# Changing a minibinder against an OmpR/PhoB-type DNA-binding domain protein

The target is an OmpR/PhoB-type DNA-binding domain containing protein.

Target sequence: MNSLEKLGLEVCAYTLLGSRTQAASLMALLNANGRIVGWETVAQAKAWKMETVTDVPQNAAKVRVCLLRESMADVGIGGLIQTHEGIGYSLPEPGRTSVIERLMEELS

Starting binder: NLKEKLSKADKAYLIKVANKAKETAARFRAEAEELIKKGEDPKKIKKLRERIKVNKEIVKDLYEMVN

The predicted pose of the binder on its target:
């Protein structure tokens, strides 16, 4: 997927979730292709046209993912993010595909 | 941090994305108006209004990128 296609999906995540920070964390999980994303990376995920925050409290990732889970559930793609305690989070298959399909619906 | 020089095709794609974001905001606005008419669910109305605000900001940012 090229960089413009990724931006298109990211914009769909922003519009659907109503939060640039939640969308940025979701895109970090999607781009990891099912791998675990460290909690620091989730908490520091850079949204398009947003400054990266480098002094992130340890619990910031928990708060972001909690809110992200709620927003995803509101639009029918809840319950897909896995917690790996002490390490980070993942969005494994088939959930990853379900999220991409939901975002692609917004482009169609 | 995207390319400062965009092709015609790149600009057309970004305009398509912006137009889809506008359609999404319109759906959220229509949904919020229905809830308001019914006098229902003020928390959901607030969430929909926040989504509409983010959509407007993103549409503005996309138009700035292509202009």
């Amino acid at each position: 997927m090229n960089s413009l296609e990724k931006l298109g999906l990211e914009v769909c995540a922003y519009t659907l979730l109503g939060s640039r920070t939640q969308a940025a964390s979701l895109m970090a999980l999607l781009n990891a292709n099912g791998r675990i994303v460290g909690w620091e990376t989730v908490a520091q995920a850079k949204a398009w046209k947003m400054e990266t925050v480098t002094d992130v409290p340890q619990n910031a990732a928990k708060v972001r993912v909690c809110l992200l889970r709620e927003s995803m559930a509101d639009v029918g793609i809840g319950g897909l993010i896995q917690t790996h305690e002490g390490i980070g989070y993942s969005l494994p298959e088939p959930g990853r595909t379900s999220v991409i399909e939901r975002l692609m619906e917004e482009l169609s | 941090n995207l390319k400062e020089k965009l092709s015609k095709a790149d600009k057309a794609y970004l305009i398509k994305v912006a137009n889809k974001a506008k359609e999404t905001a319109a759906r959220f606005r229509a949904e919020a108006e229905e809830l308001i008419k019914k006098g229902e669910d003020p928390k959901k109305i607030k969430k929909l209004r926040e989504r509409i605000k983010v959509n407007k900001e993103i549409v503005k940012d996309l138009y700035e990128m292509v202009n």

Every structure and binding outcome here comes from prediction, not from measurement.

## Step 1: L2Q/L14D/R51Q/E57D

Our calculations indicate that L2Q/L14D/R51Q/E57D strongly disfavors complex formation, so the starting design remains the reference. There, binder L2 and L14 rest against target L7 and L4, R51 forms a salt bridge with target D74, and E57 grazes target R20. The variant cannot be placed reliably. A charged aspartate beside a target leucine is one plausible cost.

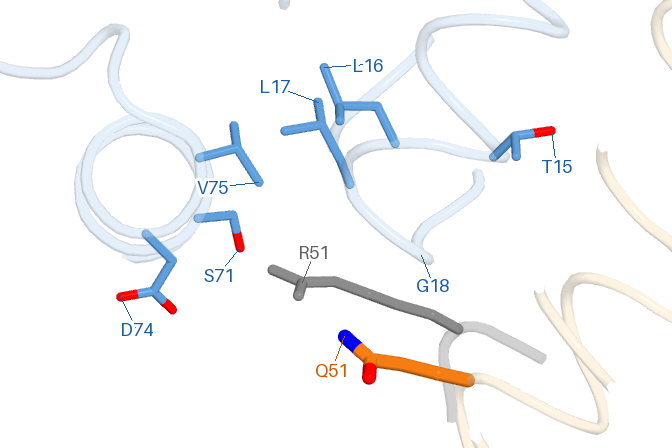
R51Q, with the old side chain in gray, the new one in orange, and target residues including L16, G18 and D74 in blue. Throughout, dashed lines are the polar contacts of just the one model drawn; the description keeps to bonds found in a majority of the models.

## Step 2: L2E/K47D/E50K/R51K

For the L2E/K47D/E50K/R51K variant, the predicted strength of binding shrinks, and the reference stands. Binder K47 and R51 both pair with target D74 in the reference, while L2 touches target L7 and E50 has no steady partner. The new pose is uncertain, but an aspartate at 47 could turn attraction into repulsion.

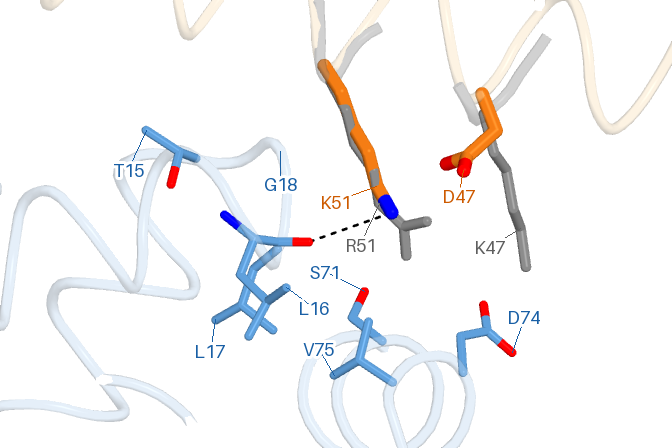
R51K and K47D near target L16, G18 and D74.

## Step 3: N1D/V54Y

According to the structural model, N1D/V54Y decreases binding, and neither change is kept. Binder N1 makes no lasting contact, whereas V54, on the second helix, sits against target Y14 and G18. Tyrosine may fit poorly in valine's place, though no dependable structure emerges to show it.

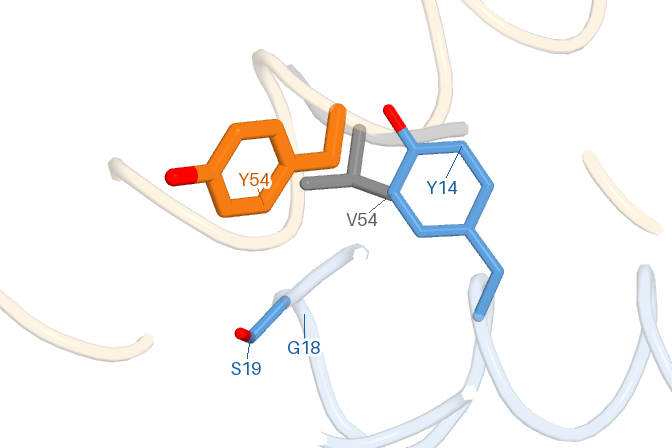
V54Y beside target Y14, G18 and S19.

## Step 4: D10N/Y13F/R51S/V54I

Predicted affinity following D10N/Y13F/R51S/V54I turns out lower, leaving the reference in place. On the binder's first helix, D10 and Y13 originally cover target L4. On the second, R51 and V54 meet target G18. The variant's placement is unresolved, but serine is probably too short to keep arginine's hydrogen bond to the backbone of target L16.

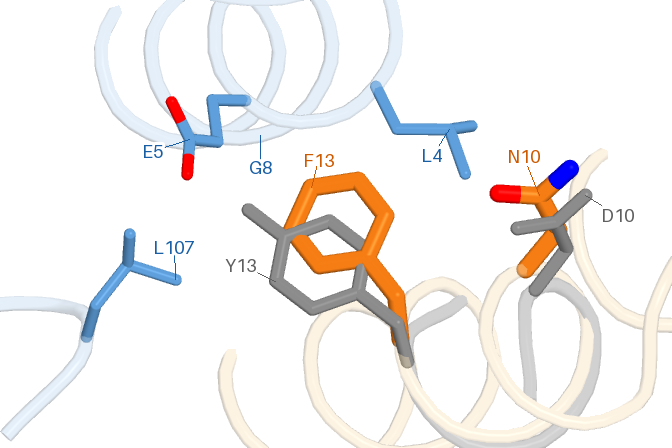
Y13F and D10N, laid onto the reference pose, with target L4, E5, G8 and L107.

## Step 5: N1E/V54L/I58Y/E64D

The computed effect of N1E/V54L/I58Y/E64D on binding is detrimental, so the set is dropped. Binder N1 and E64 are peripheral, but V54 and I58 both lean on target Y14, and I58 also reaches target V11. Enlarging both may disturb this hydrophobic patch, although the new complex is too uncertain to inspect.

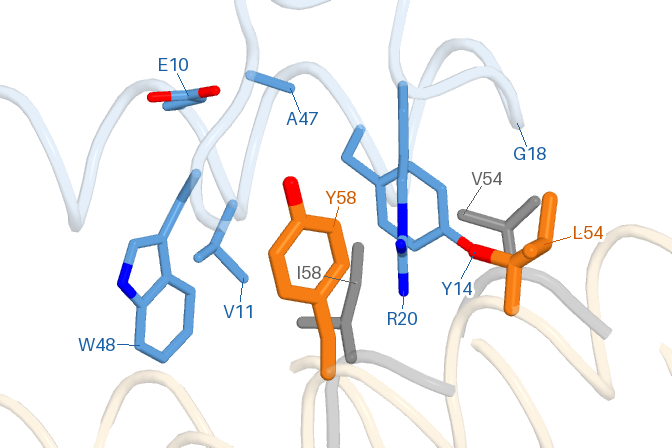
I58Y and V54L among target V11, Y14, G18 and W48.

## Step 6: K20M/V54I/L62M/M65A

The calculations indicate that K20M/V54I/L62M/M65A heavily disfavors the complex, and the reference holds. All four original residues touch the target: binder K20 at target L107 and S108, V54 at target Y14, and L62 and M65 at target W48. Alanine removes much of methionine's nonpolar surface, but without a trustworthy pose the loss cannot be assigned to one change.

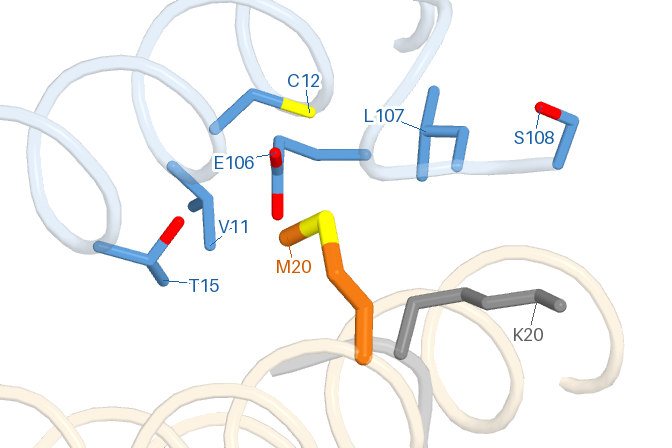
K20M near target E106, L107 and S108.

## Step 7: K16H/N55L

For the K16H/N55L variant, the predicted strength of binding grows greatly, making it the new reference. Binder K16 only brushes target L107, whereas histidine lies against it and hydrogen-bonds to its backbone. Binder N55 hydrogen-bonds to the backbone of target T15, whereas leucine meets the target's aromatic Y14.

Binder L6 also gains contact with target L4, while salt bridges to target E106 and D74 disappear. Close packing may be worth more here than those charge pairs, though the two changes share the credit.

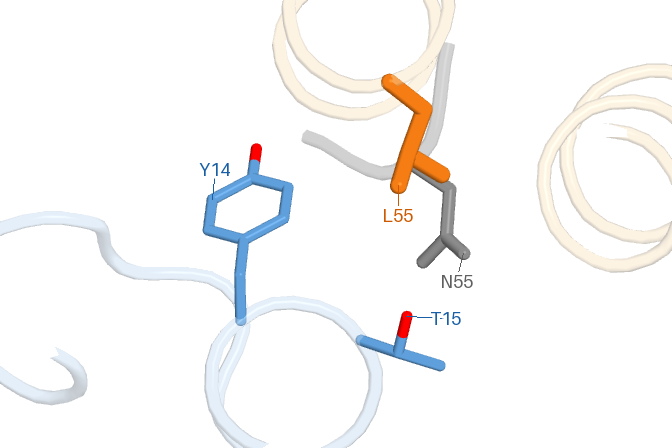
N55L beside target Y14 and T15.

## Step 8: V17G/K20G

In the structural model, V17G/K20G sharply decreases binding, so K16H/N55L remains the reference. Binder V17 normally nestles among target G8, V11 and L107, and K20 lies along target L107. The variant finds no convincing arrangement. Glycine strips away both side chains and probably loosens the first helix as well.

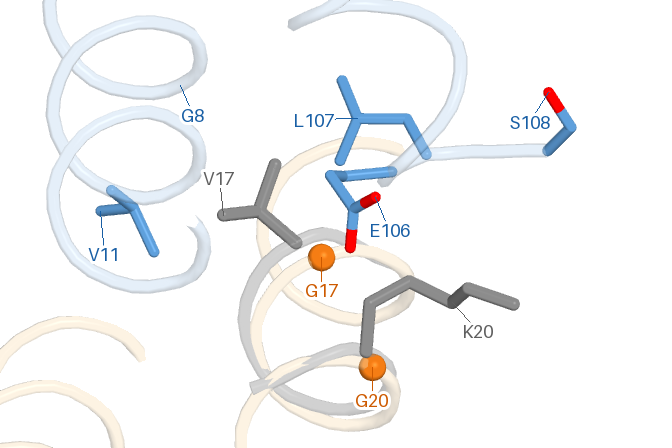
V17G and K20G, laid onto the reference pose, with target G8, V11, L107 and S108.

## Step 9: E4K/T24S/I52V/L55I

Modelled affinity following E4K/T24S/I52V/L55I turns out much lower, and the set is discarded. Binder positions 4 and 52 have no steady contact before or after. S24 trades contact with target T15 for a hydrogen bond to target E106, and I55 meets target T15 instead of Y14. Binder V54 also leaves target Y14, and H16 loses its packing against target L107. The salt bridges lost in step 7 return, apparently without compensating.

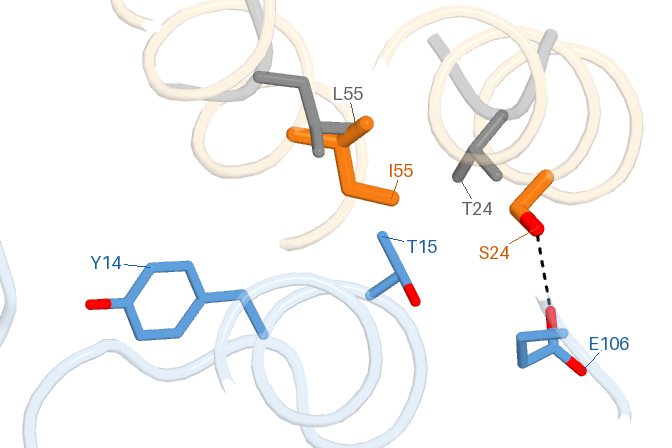
L55I and T24S with target Y14, T15 and E106.

## Step 10: Y13Q/L14V/V17I/D61T

The predicted effect of Y13Q/L14V/V17I/D61T on binding is severely detrimental, and nothing carries forward. In the reference, binder Y13 spans target L4, E5, G8 and L107, flanked by binder L14 and V17, while D61 bonds to target W48 and K49. No reliable pose results. Losing both a broad aromatic ring and a paired charge could account for that.

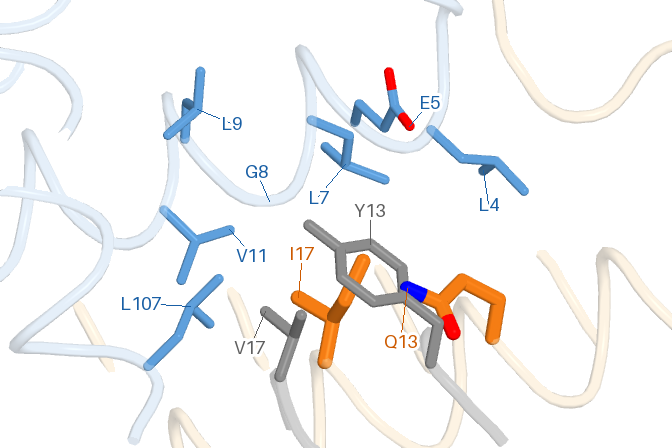
V17I and Y13Q among target L4, G8, V11 and L107.

## Step 11: L55A/D61T

By our calculations, L55A/D61T strongly disfavors complex formation, so the reference is unchanged. Binder A55 touches target T15 rather than Y14. Binder T61 stays against target W48 and K49, but lacks aspartate's hydrogen bond to the tryptophan and salt bridge to the lysine. Either loss could matter, and binder R27 also ends up near the like charge of target R102.

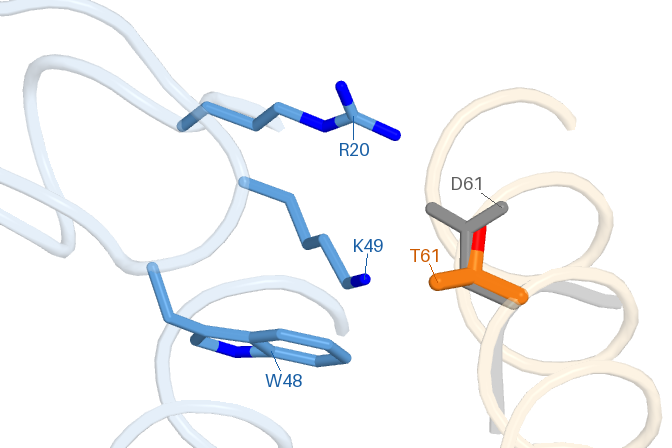
D61T, with the old binder laid onto the new pose, near target R20, W48 and K49.

## Step 12: H16K/L55I

For H16K/L55I, the expected strength of binding shrinks steeply, and the pair is set aside. Lysine at binder position 16 again only skims target L107. As in step 9, binder I55 meets target T15, and V54 loses target Y14. Isoleucine is about as hydrophobic as leucine but branches closer to the backbone, which suggests that shape matters at 55.

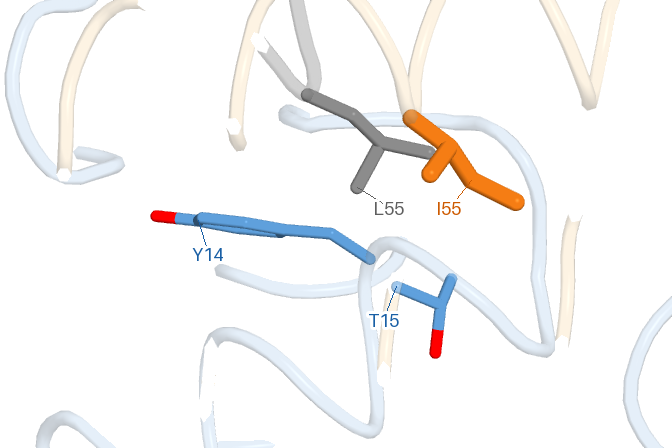
L55I beside target Y14 and T15.

## Step 13: H16K/R51K

According to the model, H16K/R51K decreases binding, and the reference stays. Binder K51 replaces arginine's packing at target G18 with hydrogen bonds to target Y14 and G18. Meanwhile, histidine's hold on target L107 is gone, and binder K20 shifts from target L107 and S108 to E106. The drop is smaller than in step 12, perhaps because binder L55 is retained.

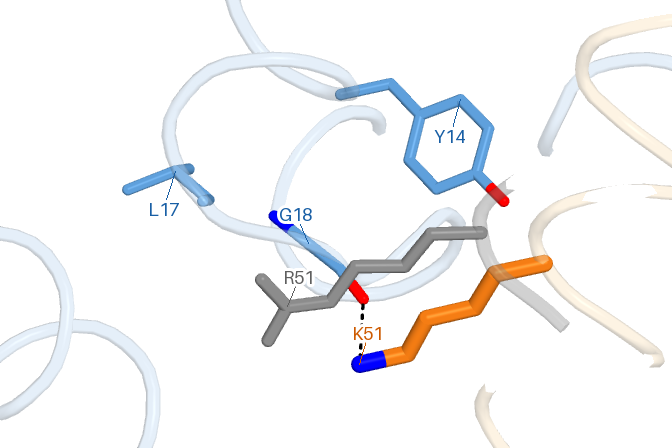
R51K with target Y14, L17 and G18.

## Step 14: Y13I/T24E/V54I/I58F

Computed affinity after Y13I/T24E/V54I/I58F turns out far lower, so none of these is kept. In the reference, binder Y13 covers target L4 and G8, T24 touches target T15, V54 meets target Y14 and R20, and I58 sits against target V11 and W48. The variant has no settled position. A rigid ring may fit badly at 58, and glutamate at 24 may repel target E106.

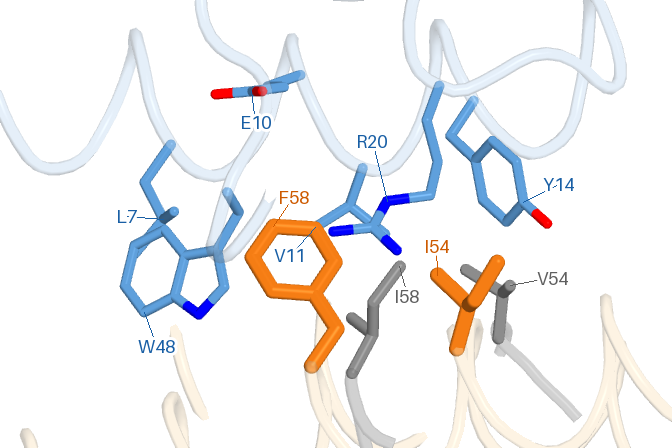
I58F and V54I among target V11, Y14, R20 and W48.

## Step 15: V17I/R51K/I52L/I58V

The modelled effect of V17I/R51K/I52L/I58V on binding is highly detrimental, and the reference holds. Binder I17 keeps target V11 but loses G8 and L107, while V58 exchanges target W48 for Y14. Binder K51 adds a hydrogen bond to the backbone of target L16, and L52 stays out of contact. Binder H16 also loses its packing against target L107, so the extra methyl at 17 may be nudging the first helix away.

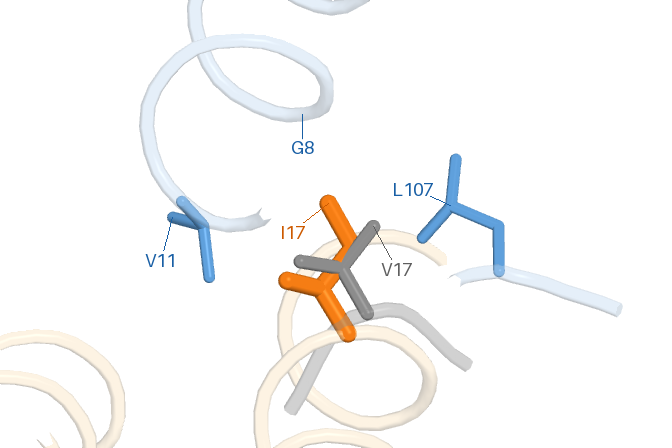
V17I with target G8, V11 and L107.

## Step 16: K3F/T24S/I52V/I58M

Our calculations indicate that K3F/T24S/I52V/I58M favors complex formation, and it becomes the reference. Binder M58 keeps isoleucine's contacts with target V11 and W48 and adds Y14. Binder S24 eases away from target T15, which F28 and R51 now engage, and positions 3 and 52 still lack steady partners.

Methionine's flexible reach is a plausible explanation, though it is never tested alone. T24S and I52V also appear in step 9, which points suspicion for that loss toward L55I.

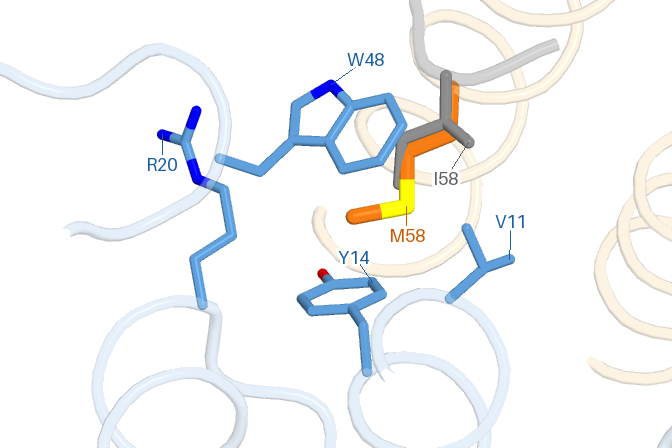
I58M among target V11, Y14, R20 and W48.

## Step 17: L2Y/D10E/S24A/R51E

For the L2Y/D10E/S24A/R51E variant, predicted binding weakens, so the step 16 design stays. Binder Y2 has no steady partner, E10 still touches target L4, and A24 settles against target T15. Binder E51 hydrogen-bonds to target Y14 but gives up arginine's contacts with target G18 and the T15 backbone. Those losses may contribute, as may binder V17 parting from target L107.

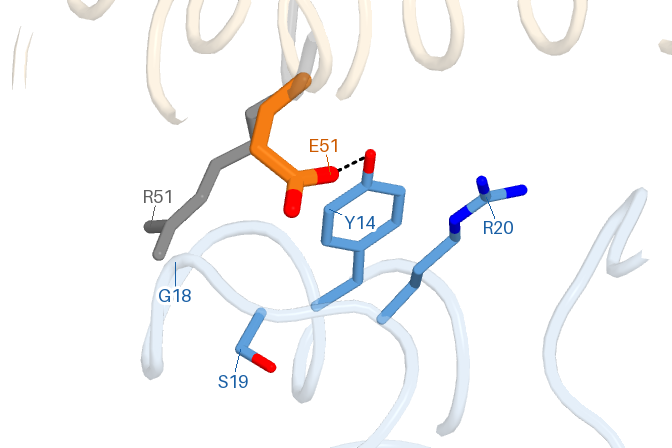
R51E, with the old binder laid onto the new pose, near target Y14, G18 and R20.

## Step 18: L2I/S24A

According to the structural model, L2I/S24A leaves binding essentially unaffected, and the reference is retained. Binder position 2 loses a glancing contact with target S3, A24 only grazes target T15, and D61 loses its packing against target K49. Both changed sites seem marginal, which suggests that S24A is not the main cause of the decline in step 17.

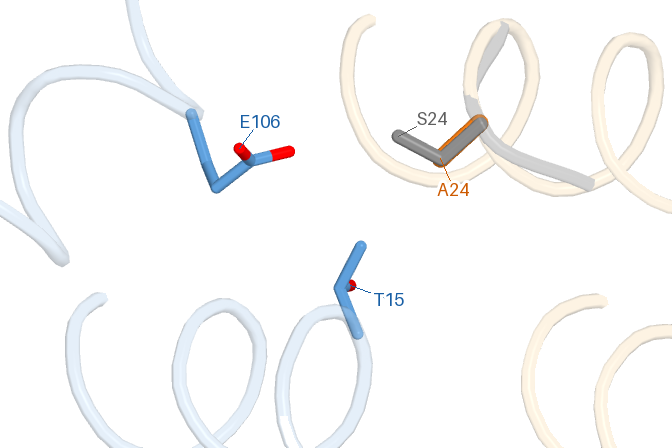
S24A near target T15 and E106.

## The resulting design: K3F/K16H/T24S/I52V/N55L/I58M

The best design overall combines the changes from steps 7 and 16. It has a confidently modelled interface and is predicted to bind far better than the start.

Final binder: NLFEKLSKADKAYLIHVANKAKESAARFRAEAEELIKKGEDPKKIKKLRERVKVLKEMVKDLYEMVN

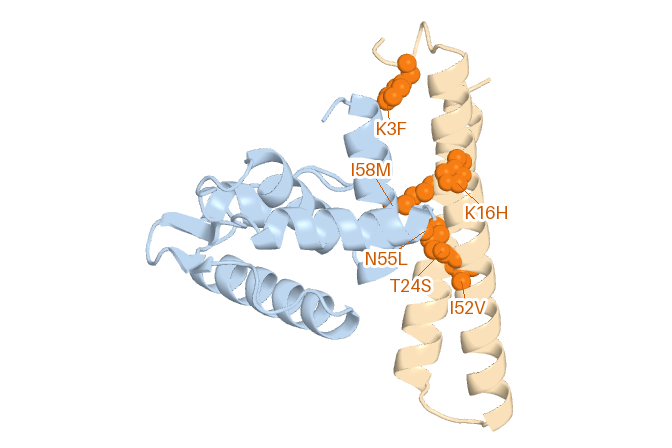
The whole final complex, with the target in pale blue, the binder in pale orange, and side chains that differ from the start as orange spheres.

## What this target wants from a binder

The predictions favor closely fitted nonpolar contacts from both binder helices, supported by well-placed polar bonds. On the first helix, that means aromatic Y13 and aliphatic L14 over target L4, compact V17 against target G8 and V11, and H16 and K20 holding target L107 and the nearby backbone.

On the second helix, they favor valine at 54 and leucine at 55 against target Y14, with a flexible methionine at 58 spanning target V11, Y14 and W48. A long arginine at 51 reaches target G18 and the T15 backbone, and an aspartate at 61 pairs with target W48 and K49.

The changes to avoid, judging by the weaker predicted binders, include glycine or isoleucine at 17, larger residues at 54, alanine or isoleucine at 55, aromatic rings at 58 and threonine at 61. Salt bridges to target D74 and E106 do not appear to make up for lost packing. Since every step combines changes, these preferences for individual positions remain inferences.